Target, dihydroneopterin aldolase from Pseudomonadota: MADYTTILDGLEVAMRLGIHPHEAAPQRVRLSVWMTVDYADPPSADAIDEVLDYDFLRDGILAMAAGPGFALQETLVEAIAALCLADPRVRQVRVRSLKPDVYPDAAVGCEIVRTR

Starting nanobody binder, numbered sequentially along the chain: QVQLQESGGGLVAAGGSLRLSCAASGNLSRMLVAGWYRQAPGKERELVASILLNVLTEYADSVKGRFTISRDNAKNTVYLAMASLKPEDTAVYYCAAAGPSGVKTNYLEEEAYNYWGQGTQVTVSS

Structure prediction before any mutation:
């Protein structure tokens, strides 16, 4: 068993996120994803089909950001986790969402871990 | 290049059910969004349902609770399960899909969709 963590770290998007009136406009959101992937053996060929496709994850998140938005950060991180877990090789996913602009001295966010 | 072909349309009595299928000739898994549109005679084409990445679904208010969109990337197919059909559901139903370049705009908008099927007729009799 080979157990790798695939990381998309610090992807910044603009999206509608939140229930408060001042949150109706797109906000800066910083997203990070850690996927624990179980390969039967370490990749033996240098080929994309042996490992996860980071472009599809990034493109999926960008599509979510271009859409109508989310009321809750929890709903957003659950959607990203579900996207990752759609690949049967992913055994565990950690997703973190941060709003860096809520406070001048702190970011606020939500993080989940989901296991297959 | 992706080509889409719908099937499963036909004549059904009011209250009945149909399942539409949309077979893709390309790799559907590379399409971020898939959806169903419909056009009744003399009307503009309207969104019926969309599915982003097997994760997020949206439905027109007129079909919510009665229709279910799904996609099976392994079978390269998008489905629309239609229940409790009404005469007002009579239309040509079109399958549509969009890849990353198309979804740079809001994927609920028709302009986001780059690939379209030829359509399948659904007729609901009173």
């Amino acid at each position: 068993m080979a157990d790798y963590t695939t990381i998309l770290d610090g992807l910044e998007v603009a999206m509608r996120l939140g229930i408060h009136p001042h949150e109706a406009a797109p906000q800066r959101v910083r997203l990070s994803v850690w996927m624990t992937v179980d390969y039967a053996d370490p990749p033996s060929a240098d080929a994309i089909d042996e490992v996860l496709d980071y472009d599809f994850l990034r493109d999926g998140i960008l599509a979510m950001a271009a859409g109508p938005g989310f009321a809750l950060q929890e709903t957003l991180v659950e959607a990203i986790a579900a996207l990752c877990l759609a690949d049967p090789r992913v055994r565990q996913v950690r997703v973190r969402s941060l709003k860096p602009d809520v406070y001048p001295d702190a970011a606020v966010g939500c993080e989940i871990v989901r296991t297959r | 290049q992706v080509q889409l072909q719908e099937s499963g349309g036909g004549l059904v009595a009011a209250g009945g059910s149909l399942r539409l299928s949309c077979a893709a000739s390309g790799n559907l898994s590379r399409m971020l969004v898939a959806g169903w549109y419909r056009q009744a005679p003399g009307k503009e084409r309207e969104l019926v349902a969309s599915i982003l990445l097997n994760v997020l679904t949206e439905y027109a208010d007129s079909v919510k609770g009665r229709f279910t969109i799904s996609r099976d990337n392994a079978k390269n197919t998008v489905y629309l399960a239609m229940a409790s059909l009404k005469p007002e559901d009579t239309a040509v139903y079109y399958c549509a899909a969009a890849g990353p370049s198309g979804v740079k705009t809001n994927y609920l908008e028709e302009e986001a969709y780059n690939y379209w099927g030829q359509g399948t007729q659904v007729t609901v009799s009173s």

All structures and binding effects described here were computed, and none was measured.

## Trial 1

The starting design, the first incumbent, received two CDR3 substitutions: P to K at position 100, which lay against target D59, and L to I at position 108, which contacted target P68. The modelled interface was essentially unchanged, and neither was kept. Binder K100 formed a salt bridge with D59 and I108 preserved the P68 contact, so the added charge pair brought no evident net benefit here.

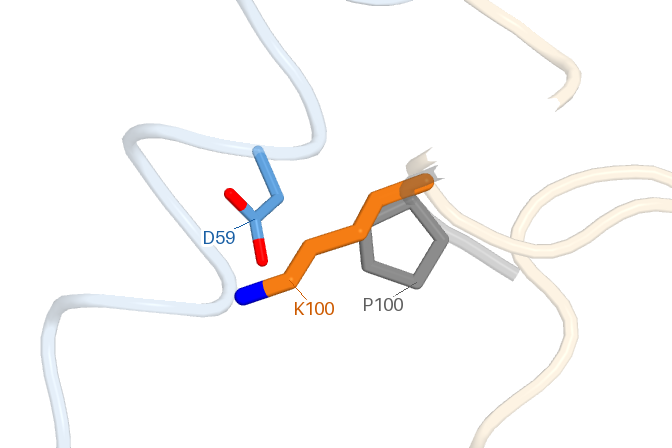
P to K at position 100 beside target D59, with the old side chain gray, the new one orange and target residues blue. Throughout, dashed lines are the polar contacts of just the one model drawn; the discussion ignores those that don't recur across predictions.

## Trial 2

The substitutions were L to R at position 52, in CDR2 against target A63 and M64, and T to I at position 105, which grazed target A66. A large predicted loss followed, and both were discarded. The variant could not be placed reliably, possibly because arginine brought a charge onto a nonpolar patch.

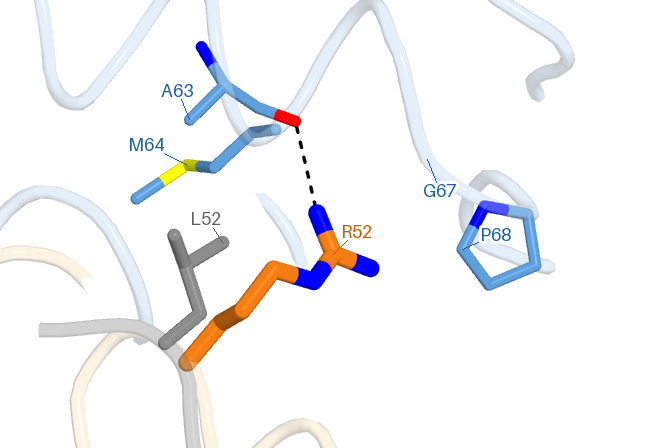
L to R at position 52, with target A63, M64, G67 and P68.

## Trial 3

L to I at position 32, a CDR1 contact with target F56 and D59, accompanied Y to D at position 107, which rested on target G67 and P68. The modelled interface deteriorated sharply, and the incumbent stood. No dependable pose emerged. Trading a broad ring for a short carboxylate may have removed useful packing, although isoleucine's different branching could also have mattered.

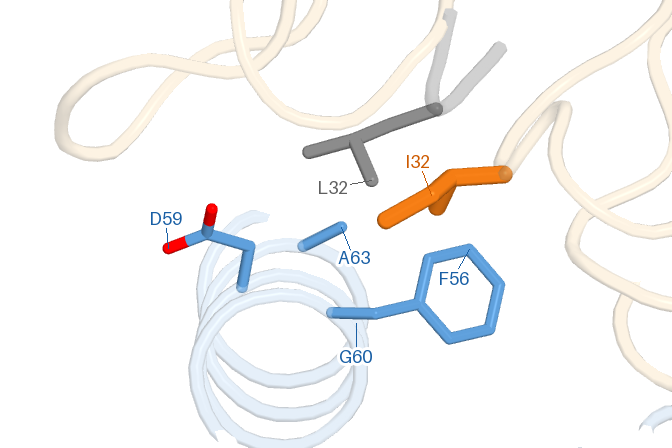
L to I at position 32, with target F56, D59, G60 and A63.

## Trial 4

This trial combined E to H at position 58, which skimmed target P68, with A to R at position 98, which had no stable contact. The prediction hardly moved, and neither was retained. Neither new side chain engaged the target steadily, while binder L53, P100 and V103 lost contact with target G60, D59 and A63, respectively, at no apparent cost.

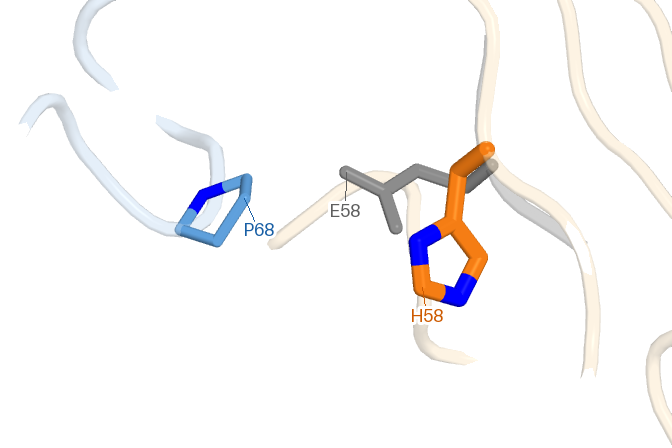
E to H at position 58, near target P68.

## Trial 5

CDR3 received S to E at position 101, which lacked a steady contact, and K to G at position 104, which brushed target A66. The modelled interface improved, making this variant the incumbent. The substituted positions touched no more than before, but binder V103 gained target L62 while binder P100 lost its packing against target D59. Glycine's flexibility or the more negative charge may have resettled the loop.

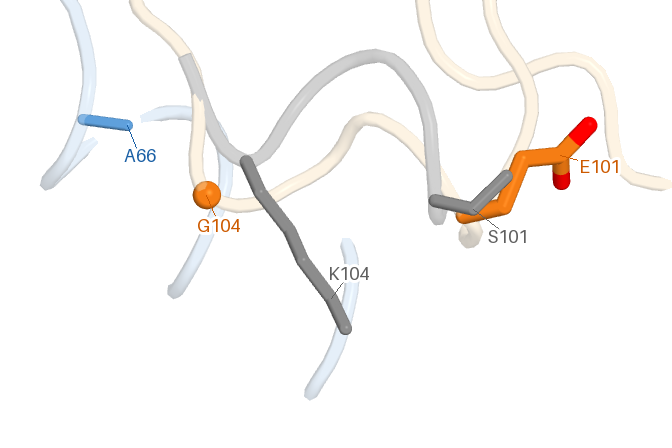
K to G at position 104 and S to E at position 101, with target A66.

## Trial 6

R to G at position 30, a CDR1 site without steady contact, was paired with Y to F at position 107, the ring on target G67 and P68. The pair was dropped after a large predicted loss. With the pose uncertain, the effects of deleting the tyrosine hydroxyl and loosening CDR1 could not be separated.

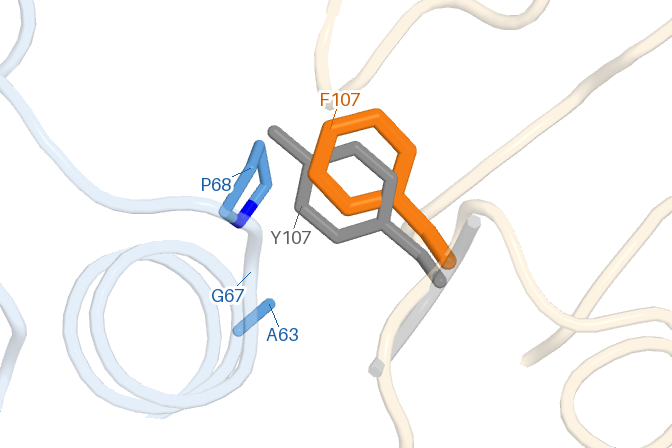
Y to F at position 107, with target A63, G67 and P68.

## Trial 7

The substitutions were R to V at position 30 and A to S at position 112, neither a steady contact site. The modelled interface deteriorated, leaving the incumbent in place. Both new residues likewise lacked steady contacts, and binder N106 lost its packing against target G67. The contacts offered little explanation, suggesting an indirect effect.

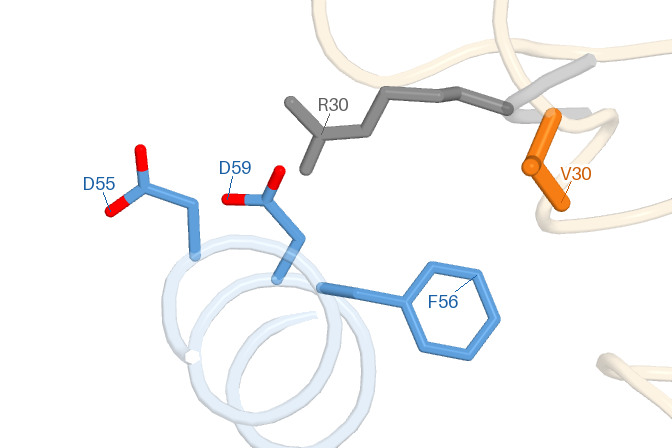
R to V at position 30, with target D55, F56 and D59.

## Trial 8

Three substitutions were combined: L to F at position 53, against target F56 and L83; A to M at position 98, without steady contact; and T to Y at position 105, which grazed target A66. The result was a predicted gain, and all three were carried forward. Binder F53 kept both contacts and added target G60, plausibly because a flat ring can cover the helix surface that glycine leaves open. Binder M98 brushed target A63, binder L52 lost that contact, and binder Y105 still only grazed A66. No substitution could be credited alone.

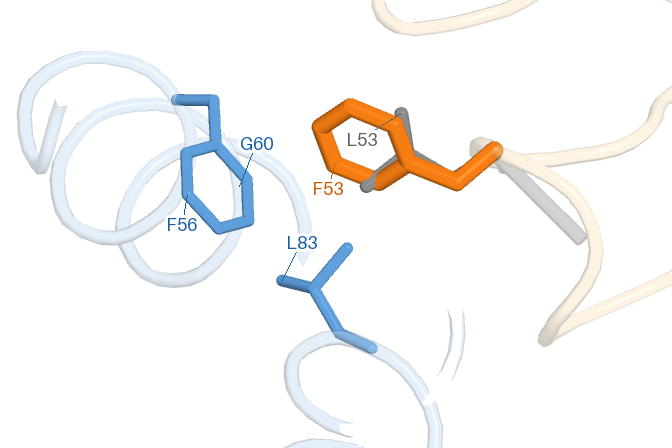
L to F at position 53, with target F56, G60 and L83.

## Trial 9

F to W at position 53, which covered target F56, G60 and L83, came with M to N at position 98, which brushed target A63. This gave a predicted loss, and neither was kept. Binder W53 exchanged G60 for target A86, and N98 made no steady contact. Although binder L32 gained target F56 and G60 and binder L52 regained A63, the larger ring may have fitted less well, or the methionine may have been useful.

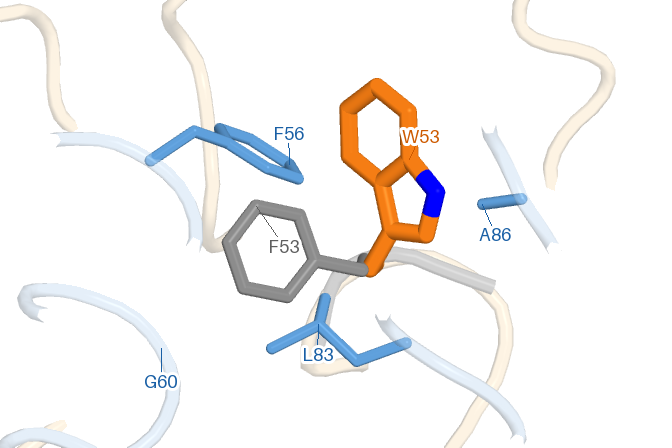
F to W at position 53, with target F56, G60, L83 and A86.

## Trial 10

The binder received L to K at position 32, against target D59; F to L at position 53, against target F56, G60 and L83; and G to F at position 104, near target A66. The modelled interface deteriorated severely, and all three were discarded. No reliable pose was found, despite lysine's potential to pair with D59. Earlier incumbents had accommodated leucine at 53, making the other two substitutions likelier causes.

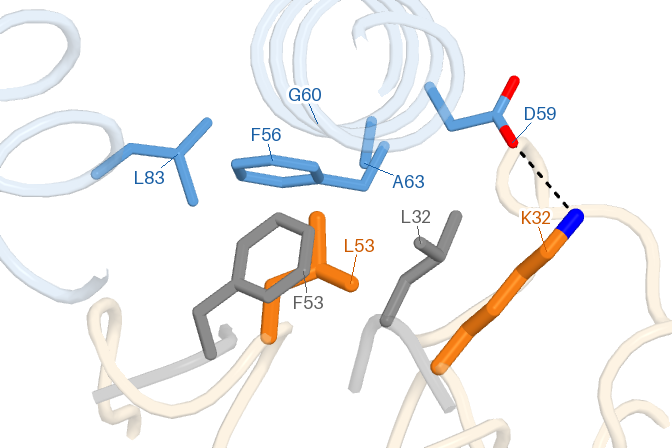
F to L at position 53 and L to K at position 32, with target F56, D59, G60, A63 and L83.

## Trial 11

F to I at position 53, over target F56, G60 and L83, was tested with N to D at position 106, against target G67. There was no clear predicted gain or loss, so the incumbent remained. Binder I53 kept F56 and L83 but not G60, and D106 only skimmed target A66 and G67. Binder L32 and L52 regained target F56 and A63, respectively, perhaps compensating. An aromatic ring at 53 thus appeared dispensable.

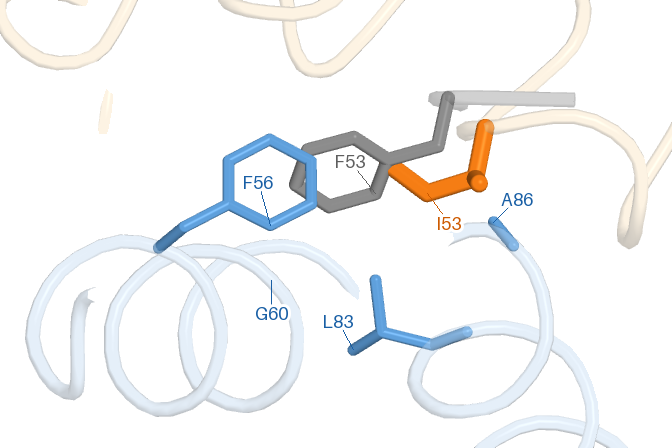
F to I at position 53, with target F56, G60, L83 and A86.

## Trial 12

P to K at position 100, now only lightly touching target D59, was paired with G to N at position 102, which had no steady contact. The modelled interface improved, and the variant became the incumbent. Binder K100 formed a salt bridge with D59, N102 made no steady contact, and binder N106 gained target A66. Because the same bridge had brought no net gain in trial 1, any benefit probably depended on the surrounding loop sequence.

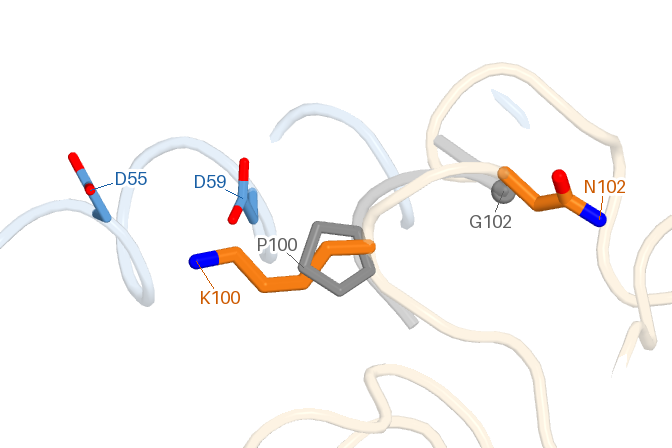
P to K at position 100 and G to N at position 102, with target D55 and D59.

## Trial 13

CDR2 received V to W at position 55, against target A79, A82 and L83, and L to Y at position 56, against target M64, F70 and A79. The predicted loss was large, and both were rejected. Binder W55 lost L83, while Y56 kept F70 but exchanged M64 and A79 for target P68 and a hydrogen bond to the backbone of target G69. Binder L32 regained target F56. The rings were probably too bulky to sit where the aliphatic side chains had, and the hydrogen bond did not compensate.

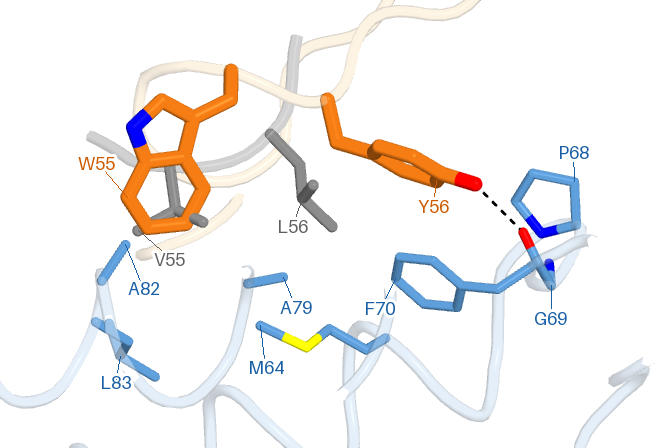
V to W at position 55 and L to Y at position 56, with target M64, P68, G69, F70, A79, A82 and L83.

## Trial 14

V to G at position 55, against target A79, A82 and L83, accompanied G to A at position 104, which grazed target A66. The incumbent was retained, as the modelled interface deteriorated steeply. The variant had no well-defined placement. Removing valine presumably left a hydrophobic gap, although alanine may also have restricted CDR3.

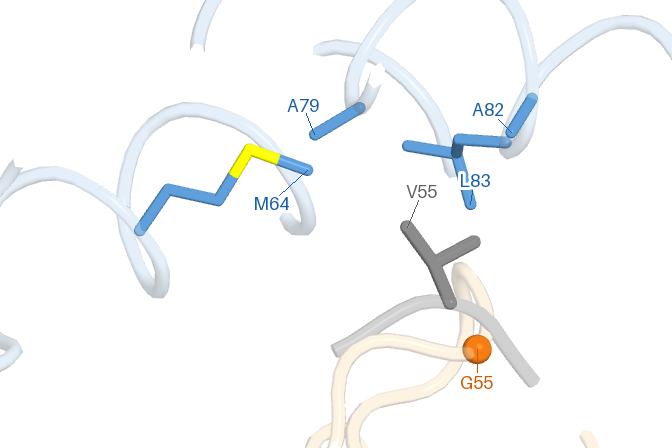
V to G at position 55, laid onto the earlier design's pose, with target M64, A79, A82 and L83.

## Trial 15

The substitutions were L to Y at position 32, against target D59; V to T at position 55, against target A79, A82 and L83; and Y to V at position 107, against target A63, G67 and P68. Together they produced a large predicted loss and were discarded. No trustworthy pose resulted. Added bulk at 32, a hydroxyl in the nonpolar contact at 55 or the missing ring at 107 could each have contributed.

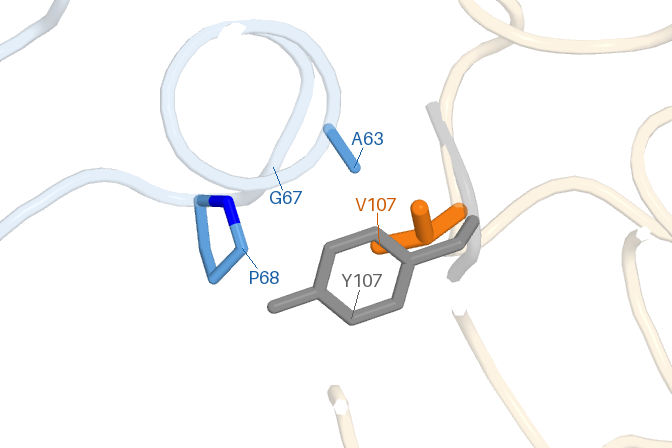
Y to V at position 107, with target A63, G67 and P68.

## Final design and target preferences

The best design was the trial 12 variant, carrying the substitutions from trials 5, 8 and 12: QVQLQESGGGLVAAGGSLRLSCAASGNLSRMLVAGWYRQAPGKERELVASILFNVLTEYADSVKGRFTISRDNAKNTVYLAMASLKPEDTAVYYCAAMGKENVGYNYLEEEAYNYWGQGTQVTVSS

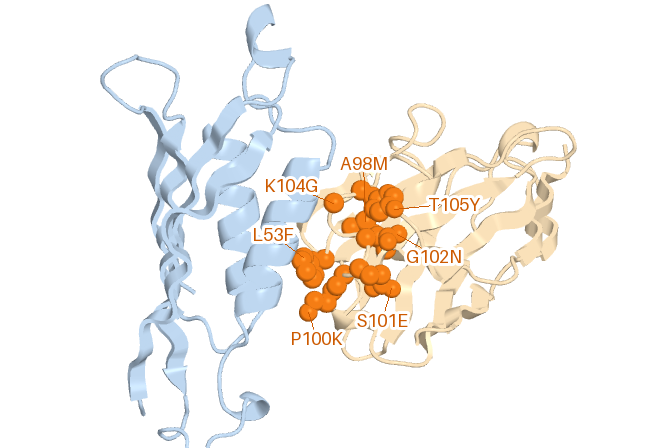
The final complex, with the target pale blue, the binder pale orange and side chains differing from the start as orange spheres.

Its modelled interface was far better than the starting one, though only moderately confident.

The predictions favored hydrophobic CDR2 side chains of matched size against the target's helices and adjoining loop: binder L52 on target A63 and M64, F53 on G60 and L83, V55 on A79, A82 and L83, and L56 on M64, F70 and A79. Aliphatic residues also served at 53. Around target D59, they favored binder L32 and V103 for packing and, in the final loop context, K100 for a salt bridge. Along target A66 to P68, they favored keeping binder Y107, supported by N106, L108 and E58, with glycine at 104 nearby.

Every variant that replaced binder L32, V55 or Y107 suffered a large predicted loss, though always with accompanying substitutions. With the same caveat, the predictions argued against a charge at 52, tryptophan at 53, bulky aromatics at 55 and 56, and replacing R30 or G104.